Interviewer: An arginine, long and positively charged, sits on a helix of our target, an SCP2 domain-containing protein from Mycobacterium. The binder is a nanobody, numbered sequentially rather than by an antibody scheme.

The target is: MTQTYPFLSEQWFGAVKDLLADGEPELPEPLRGLVVNVNVTDVGVQTTYRGCWFEPGFSDDAEAALTTTSQLAYDVMIEKNLALGVRAIATGKAKLKGDKTKMMKLRAVRPTAAQEAFEQCVREVTRL

The starting nanobody is: QVQLQESGGGLEQPGGSLRLSCATSGVILDVLMKGWYRQAPGKQRELVATFILGGLIEYADFVEGRFTISRDNAKNTVYLQMNGLRPEDTAVYYCHAFGVPRGSSELDNYWGQGTQVTVSS

Folding the sequences together gives this model.
């Protein structure tokens, strides 16, 4: 069993960085260059989402901002429960700023094989 | 302009049934959710049942198989069949849509004015 790290911990970000060491996964065109700042309020973490991975801290180049909790971020972004994410934004449990139509259309983008493999590796090193 | 109009509420006995209807006027181009919420006095508005991400259906746990959501896309109408009604189902029931209206880049929530459902104790 691969060692796991708490979601959004320093150790977890380190593990994600190690997975990126051989290069960024090739992403579908709509995800290339995507920069979203994610504020995770219950654990006080600021992170940047770049299409299928997370980096610590905010980026000045972000085109959108998401405010959420750690459980909701895990369920939606790691476990890919998209319906929960739509419901969370609709009810205000998560807040999305920026071009919301563009962000919601990303749900229809088919992942590449490289993206799927990378995301599976991230899930395998992630625990709550 | 998107408008939602509910009908079908009323007073019922425990174990009874009601069918709620919601007609939508106006156009929502990317409908992410369309369904029903309810709000009892002193409580927060809560999901009852919704179509989500097109054809998926979600029910709240308290529905326990008693309610069925359906739709008639030709009439732009969503329904809630409520069977086995209980006093705790007493609330205002709101039709809800979440999506992008024609001519907008913004996601928004649309709510009807609500229809009262009362189940005698």
């Amino acid at each position: 069993m691969t060692q796991t790290y708490p979601f959004l911990s320093e150790q977890w970000f380190g593990a994600v960085k190690d997975l990126l060491a051989d290069g960024e996964p090739e992403l579908p065109e709509p995800l290339r260059g995507l920069v979203v700042n994610v504020n995770v309020t219950d654990v006080g973490v600021q992170t940047t989402y770049r299409g299928c991975w997370f980096e610590p801290g905010f980026s000045d180049d972000a085109e959108a901002a998401l405010t959420t909790t750690s459980q909701l971020a895990y369920d939606v972004m790691i476990e890919k429960n998209l319906a929960l994410g739509v419901r969370a934004i609709a009810t205000g449990k998560a807040k999305l700023k920026g071009d919301k139509t563009k962000m919601m259309k990303l749900r229809a983008v088919r992942p590449t094989a490289a993206q799927e493999a990378f995301e599976q590796c991230v899930r395998e090193v992630t625990r709550l | 302009q998107v408008q939602l109009q509910e009908s079908g509420g009323g007073l019922e006995q425990p174990g009874g049934s009601l069918r709620l209807s919601c007609a939508t006027s106006g156009v929502i181009l990317d409908v992410l959710m369309k369904g029903w919420y309810r709000q009892a006095p002193g409580k927060q508005r809560e999901l009852v049942a919704t179509f989500i991400l097109g054809g998926l259906i979600e029910y709240a746990d308290f529905v326990e198989g008693r309610f069925t959501i359906s739709r008639d896309n030709a009439k732009n109408t969503v329904y809630l069949q409520m069977n086995g009604l209980r006093p705790e189902d007493t609330a205002v029931y709101y039709c809800h849509a979440f999506g992008v209206p024609r001519g907008s880049s913004e996601l928004d929530n649309y709510w009807g004015q609500g229809t009262q459902v009362t189940v005698s104790s």

What kind of evidence do we have?

Designer: Every structure and binding outcome here is a computed prediction, and none is measured in an experiment. The starting nanobody has no reliable placement on the target. Each step mutates the running best and is compared with it.

Interviewer: What does F98W/N109G do in CDR3?

Designer: It gives a poorer predicted binder. One mutation enlarges an aromatic ring and the other removes a side chain. Neither design docks convincingly, so there are no dependable contacts to explain the difference.

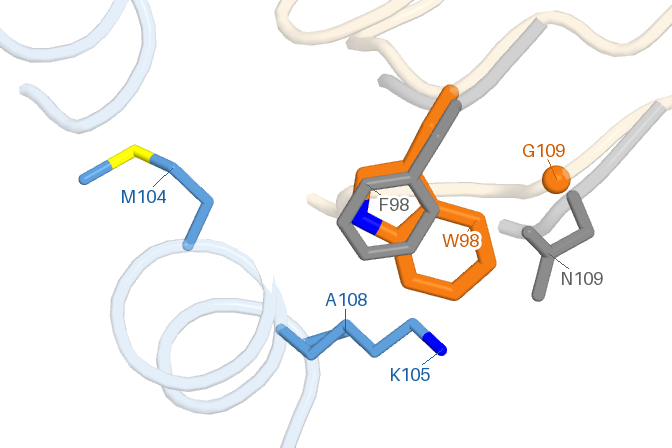
F98W/N109G near target Met104, Lys105 and Ala108, with the old binder laid onto the new pose, old side chains gray, new ones orange and target residues blue. Each close-up shows one of several predicted models, with close polar atoms joined by dashes; the text goes by what most predictions agree on, which may be fewer bonds.

Interviewer: And D30E/L32A, in CDR1?

Designer: That pair is predicted to be deleterious. It lengthens an acidic side chain and trims a hydrophobic one, but the placement stays uncertain, and so does the cause. The starting sequence remains the running best.

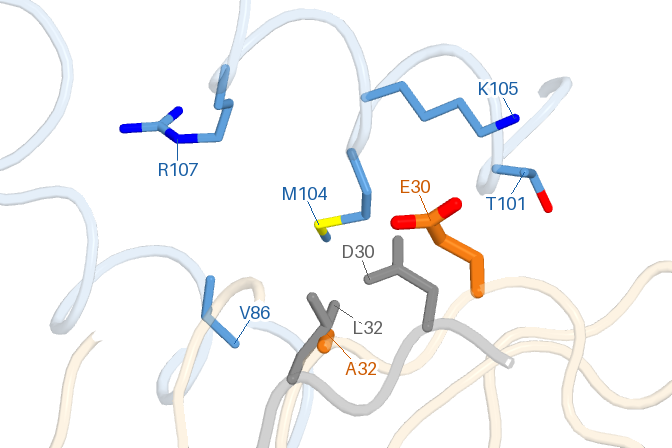
D30E/L32A with target Val86, Thr101, Met104, Lys105 and Arg107.

Interviewer: What about N109H alone?

Designer: This is a far better predicted binder and becomes the running best. The nanobody now has a defined pose, in which His109 of CDR3 rests against target Ala90 and hydrogen bonds to its backbone. Alanine offers only a methyl group and main-chain atoms, so a flat ring that also carries polar nitrogens plausibly makes use of both.

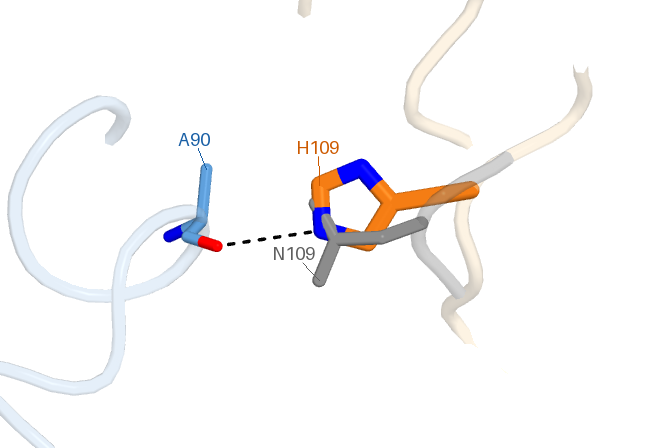
N109H beside target Ala90.

Interviewer: With His109 in place, how does S105A fare?

Designer: It is predicted to be strongly deleterious. Serine and alanine at this CDR3 position both just graze target Lys100 and Thr101. Elsewhere, binder Leu53 loses contact with target Ala83. The hydroxyl may help shape the loop, but the local contacts don't account for so large a drop.

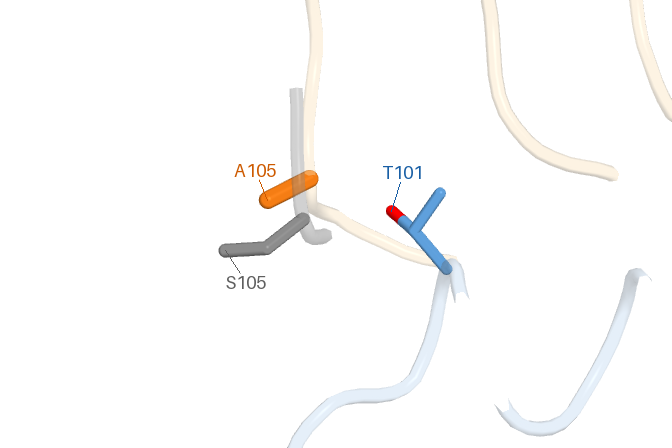
S105A beside target Thr101.

Interviewer: What happens with D30W?

Designer: The result is a much poorer predicted binder. Binder Asp30 has no consistent partner, whereas tryptophan lies against target Met104 and Arg107. However, binder Leu53 leaves target Ala83, and the backbone hydrogen bond from binder Ser104 to target Thr101 disappears. The bulky ring may gain its contacts by shifting the other loops.

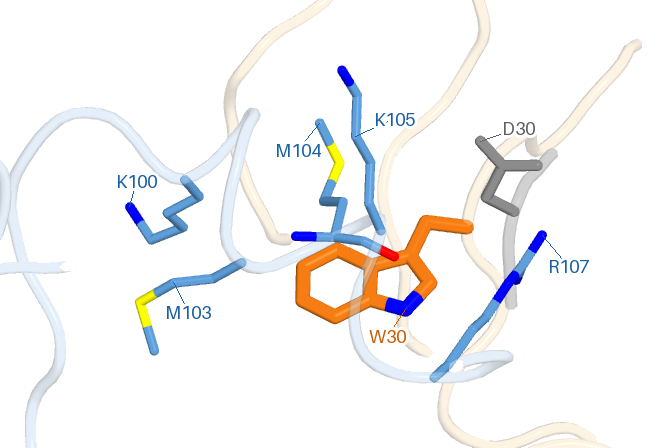
D30W with target Lys100, Met103, Met104, Lys105 and Arg107.

Interviewer: How about S105Y?

Designer: It is predicted to be deleterious. Where serine only brushes the target, tyrosine presses against target Asp99. Binder Asp30 gains a salt bridge to target Arg107, and binder Glu58 gains packing with target Arg87. In exchange, binder Met33 loses that same Arg87, and binder Ser104 loses its backbone hydrogen bond to target Thr101. The losses seem to outweigh the gains.

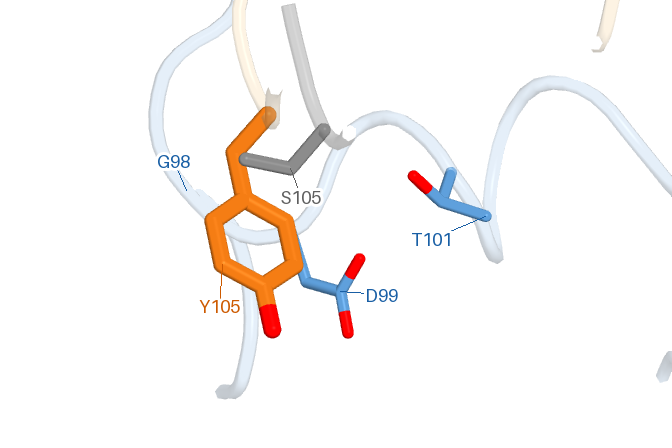
S105Y with target Gly98, Asp99 and Thr101.

Interviewer: And the combination E58D/S105P?

Designer: That is a far poorer predicted binder, with no dependable pose. In the running best, Glu58 of CDR2 forms a salt bridge with target Arg87. Aspartate keeps the charge with less reach, while proline restricts the CDR3 backbone. Either could be responsible.

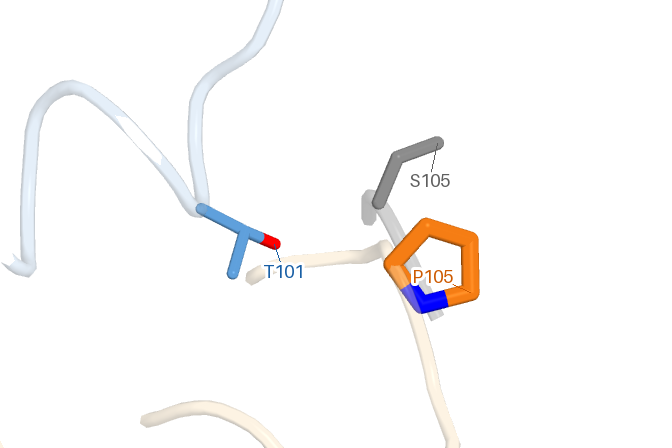
S105P beside target Thr101.

Interviewer: What comes of L56I/V100L?

Designer: The pair is predicted to be beneficial and joins His109 in the running best. In CDR2, Ile56 settles against target Ala83, which leucine only skims. In CDR3, Leu100 keeps valine's contact with target Met104. Binder Asp30 now lies against target Arg107 and forms a salt bridge with it, and binder Ser105 gains a backbone hydrogen bond to target Lys100.

There are costs: binder Leu32 and Leu53 lose target Val86 and Ala83 respectively, and binder Ser104 loses its bond to target Thr101. Reshaping two hydrophobic side chains may seat the nanobody better overall, though neither mutation can take the credit alone.

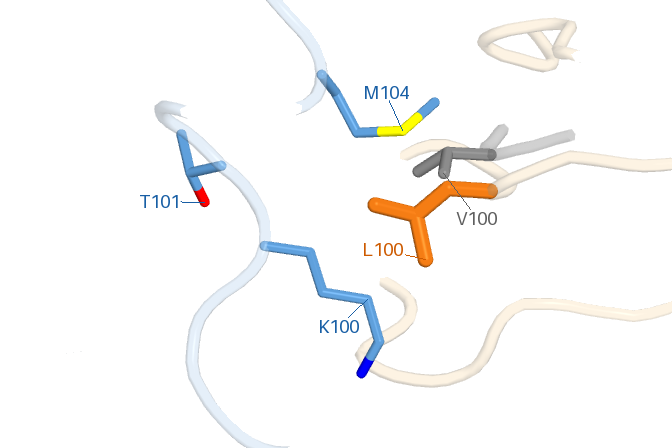
V100L with target Lys100, Thr101 and Met104.

Interviewer: From there, what does D30S do?

Designer: It makes a poorer predicted binder. Serine touches target Met104 but gives up the packing and salt bridge with target Arg107. Binder Leu32 also loses that arginine, and binder Leu100 loses that methionine. Since tryptophan is unfavorable here too, the acid probably suits this positively charged neighborhood.

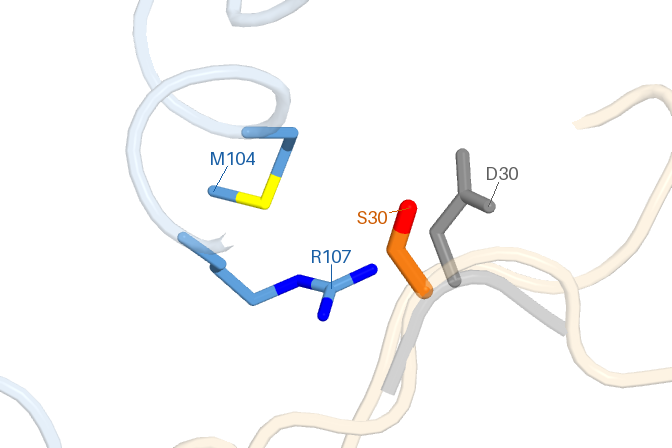
D30S with target Met104 and Arg107.

Interviewer: How does L32I/L100M compare?

Designer: It is predicted to be highly deleterious. Beforehand, both binder leucines meet target Met104, and Leu32 also lies against target Arg107. Afterward, the placement is unreliable. Both replacements are hydrophobic, which suggests that shape matters at one or both positions.

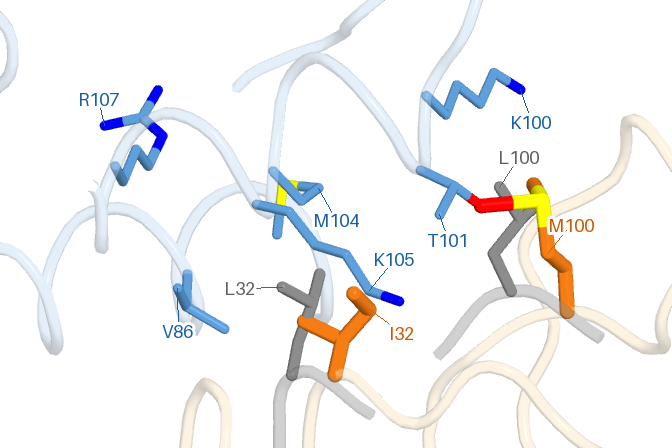
L32I/L100M with target residues including Val86, Lys100, Met104 and Arg107.

Interviewer: What about M33E/H109N?

Designer: This is a much poorer predicted binder, and it no longer docks clearly. Met33 of CDR1 contacts target Val86 and Arg87, so glutamate would bring a charge beside a nonpolar valine. The step also undoes the histidine that engages target Ala90. Given the earlier effect of N109H, that reversal might be enough.

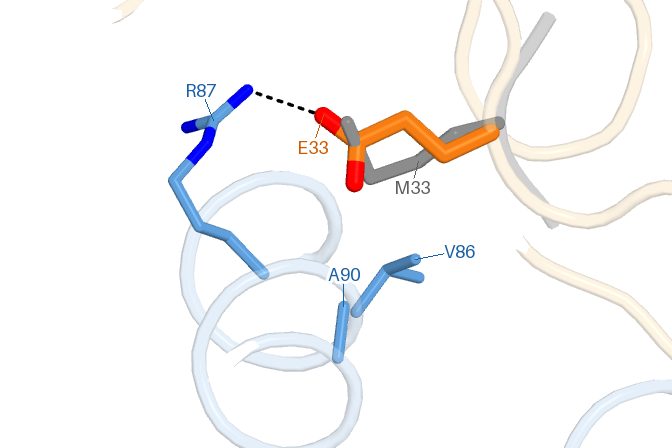
M33E with target Val86, Arg87 and Ala90.

Interviewer: And F98H by itself?

Designer: The mutation is predicted to be strongly deleterious, leaving no trustworthy pose. Binder Phe98 covers target Ile89 and Ala90, both nonpolar. Histidine is smaller and more polar, so it likely covers them less well and costs more to remove from water.

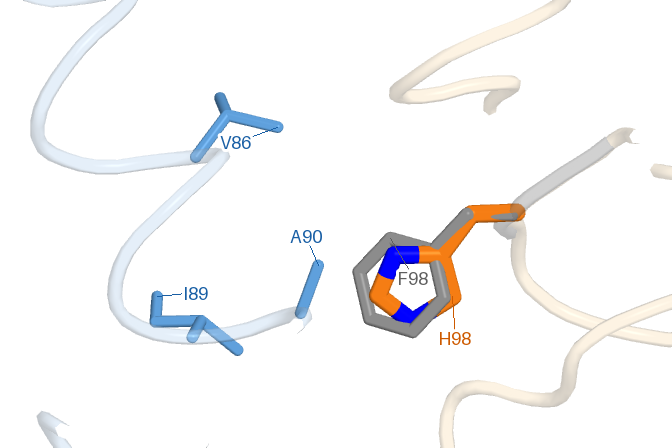
F98H, with the variant laid onto the earlier design's pose, near target Val86, Ile89 and Ala90.

Interviewer: What does L32W/M33E do to the design?

Designer: It yields a far poorer predicted binder with an unresolved placement. Binder Leu32 and Met33 together span target Met104, Arg107, Val86 and Arg87. Added bulk, added charge or both could disrupt that packing.

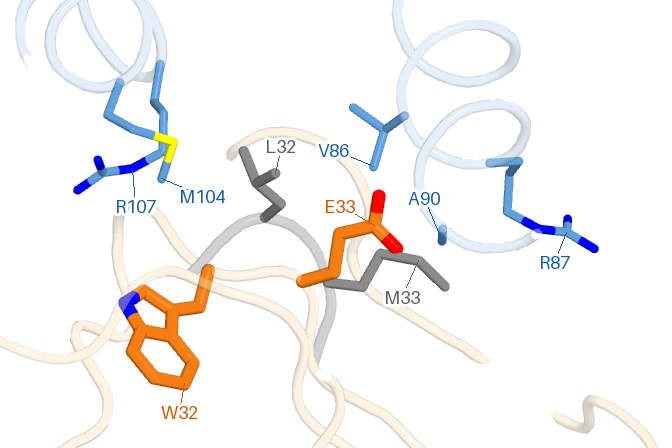
L32W/M33E, with the variant laid onto the earlier design's pose, near target Val86, Arg87, Ala90, Met104 and Arg107.

Interviewer: Suppose the only mutation is L32S?

Designer: That is predicted to be severely deleterious. The pose becomes uncertain once the leucine against target Met104 and Arg107 is gone. This step isolates binder position 32, and suggests that a small polar group can't replace hydrocarbon packed against methionine and the long stem of arginine.

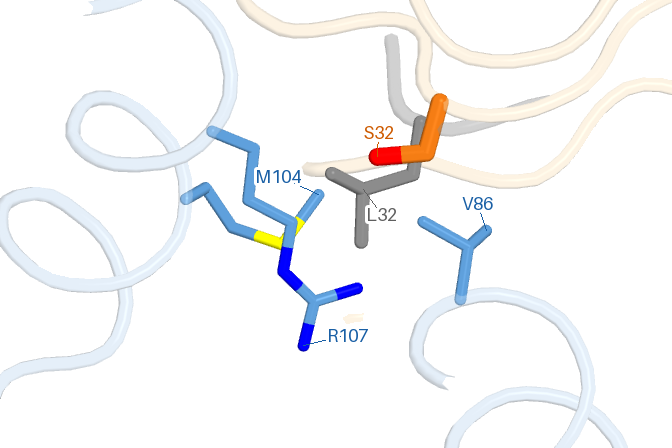
L32S with target Val86, Met104 and Arg107.

Interviewer: How does I52Y/H109F turn out?

Designer: It is a much poorer predicted binder, without a settled pose. Ile52 of CDR2 fits against target Ala83, Val86 and Arg87, where tyrosine may be too large. Phenylalanine at binder position 109 retains a ring, but that ring cannot hydrogen bond to target Ala90. The two effects can't be separated here.

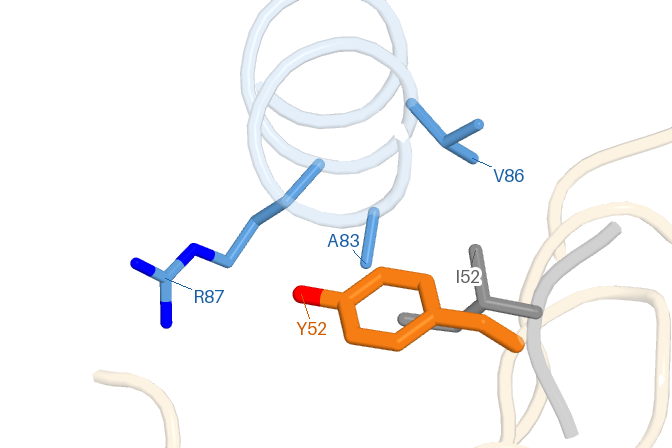
I52Y with target Ala83, Val86 and Arg87.

Interviewer: And L32I/I56D?

Designer: Together they are predicted to be strongly deleterious, and the docking becomes unreliable. Isoleucine moves the branch point of the side chain facing target Met104 and Arg107, while aspartate puts a charge where binder Ile56 meets target Ala83. Both variants carrying L32I fare badly, but each has a second mutation.

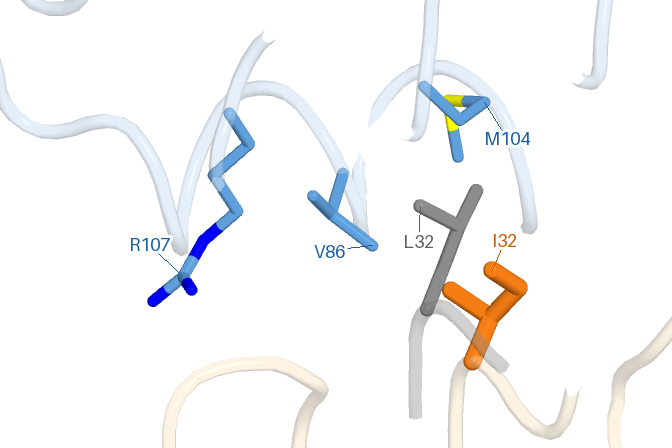
L32I with target Val86, Met104 and Arg107.

Interviewer: What is the effect of I52W/E58Y?

Designer: The variant is a far poorer predicted binder and has no clear placement. Tryptophan may crowd the spot that binder Ile52 fills beside target Ala83, Val86 and Arg87. Tyrosine removes the charge that binder Glu58 uses to pair with that arginine. Either could unseat CDR2.

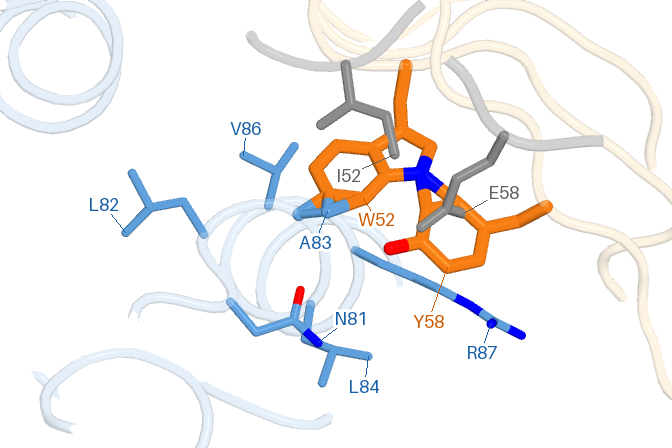
I52W/E58Y with target residues including Leu82, Ala83, Val86 and Arg87.

Interviewer: How about V31S/G55D?

Designer: This is a better predicted binder and becomes the running best. In CDR1, Val31 has a backbone hydrogen bond to target Arg107, whereas Ser31 only grazes target Met104 and Arg107. In CDR2, neither Gly55 nor Asp55 keeps a lasting contact. Binder Leu100 gains packing against target Lys100, but the contacts don't clearly explain the improvement or show which mutation supplies it.

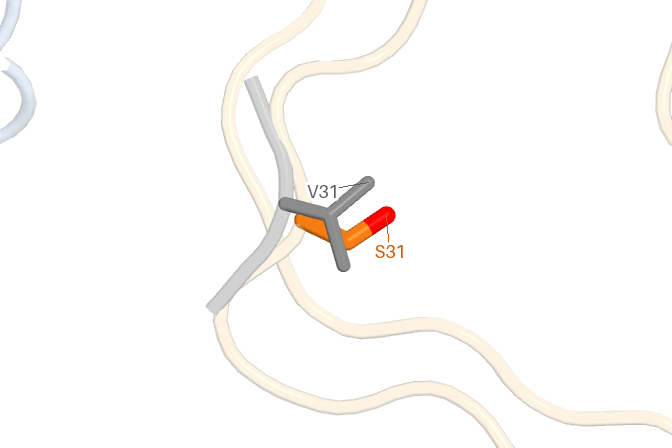
V31S, with no target residue close enough to be drawn.

Interviewer: Which design is best overall?

Designer: That one, carrying V31S/G55D/L56I/V100L/N109H. It is a far better predicted binder than the start, with a confidently modelled interface.

Its sequence is: QVQLQESGGGLEQPGGSLRLSCATSGVILDSLMKGWYRQAPGKQRELVATFILGDIIEYADFVEGRFTISRDNAKNTVYLQMNGLRPEDTAVYYCHAFGLPRGSSELDHYWGQGTQVTVSS

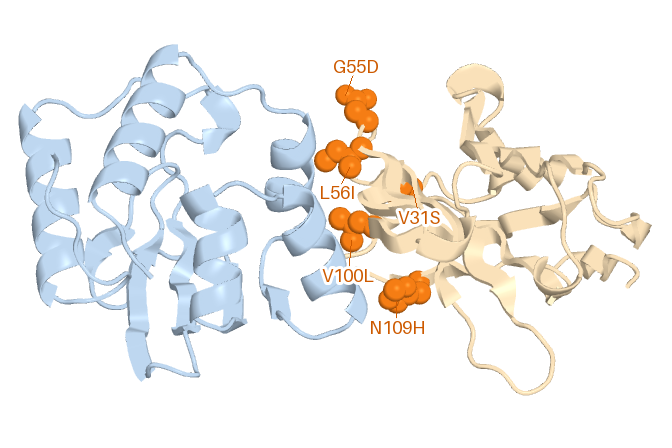
The whole final complex, with the target pale blue, the binder pale orange and side chains that differ from the start shown as orange spheres.

Interviewer: So what does this target want from a binder?

Designer: The predictions favor closely fitted hydrophobic side chains on its helices, with acids to meet its two arginines. Binder Met33, Ile52, Leu53 and Ile56 between them cover target Leu82, Ala83, Val86 and Arg87. Binder Leu32 and Leu100 share target Met104, binder Leu100 and Leu107 lie against target Lys100, and binder Phe98 supplies a nonpolar ring for target Ile89 and Ala90.

Among polar contacts, they favor binder Asp30 opposite target Arg107 and binder Glu58 opposite target Arg87. Binder His109, which both touches target Ala90 and hydrogen bonds to its backbone, gives the clearest single gain.

They disfavor serine at binder position 32, histidine at 98, losing the acid at 30, and replacing Ser105 despite its modest contacts. Large aromatics at binder position 52 and acids at 33 or 56 also look unfavorable, though that evidence comes only from paired mutations. Avoid adding bulk just to gain a contact, because in these predictions a new contact at one loop can cost others elsewhere.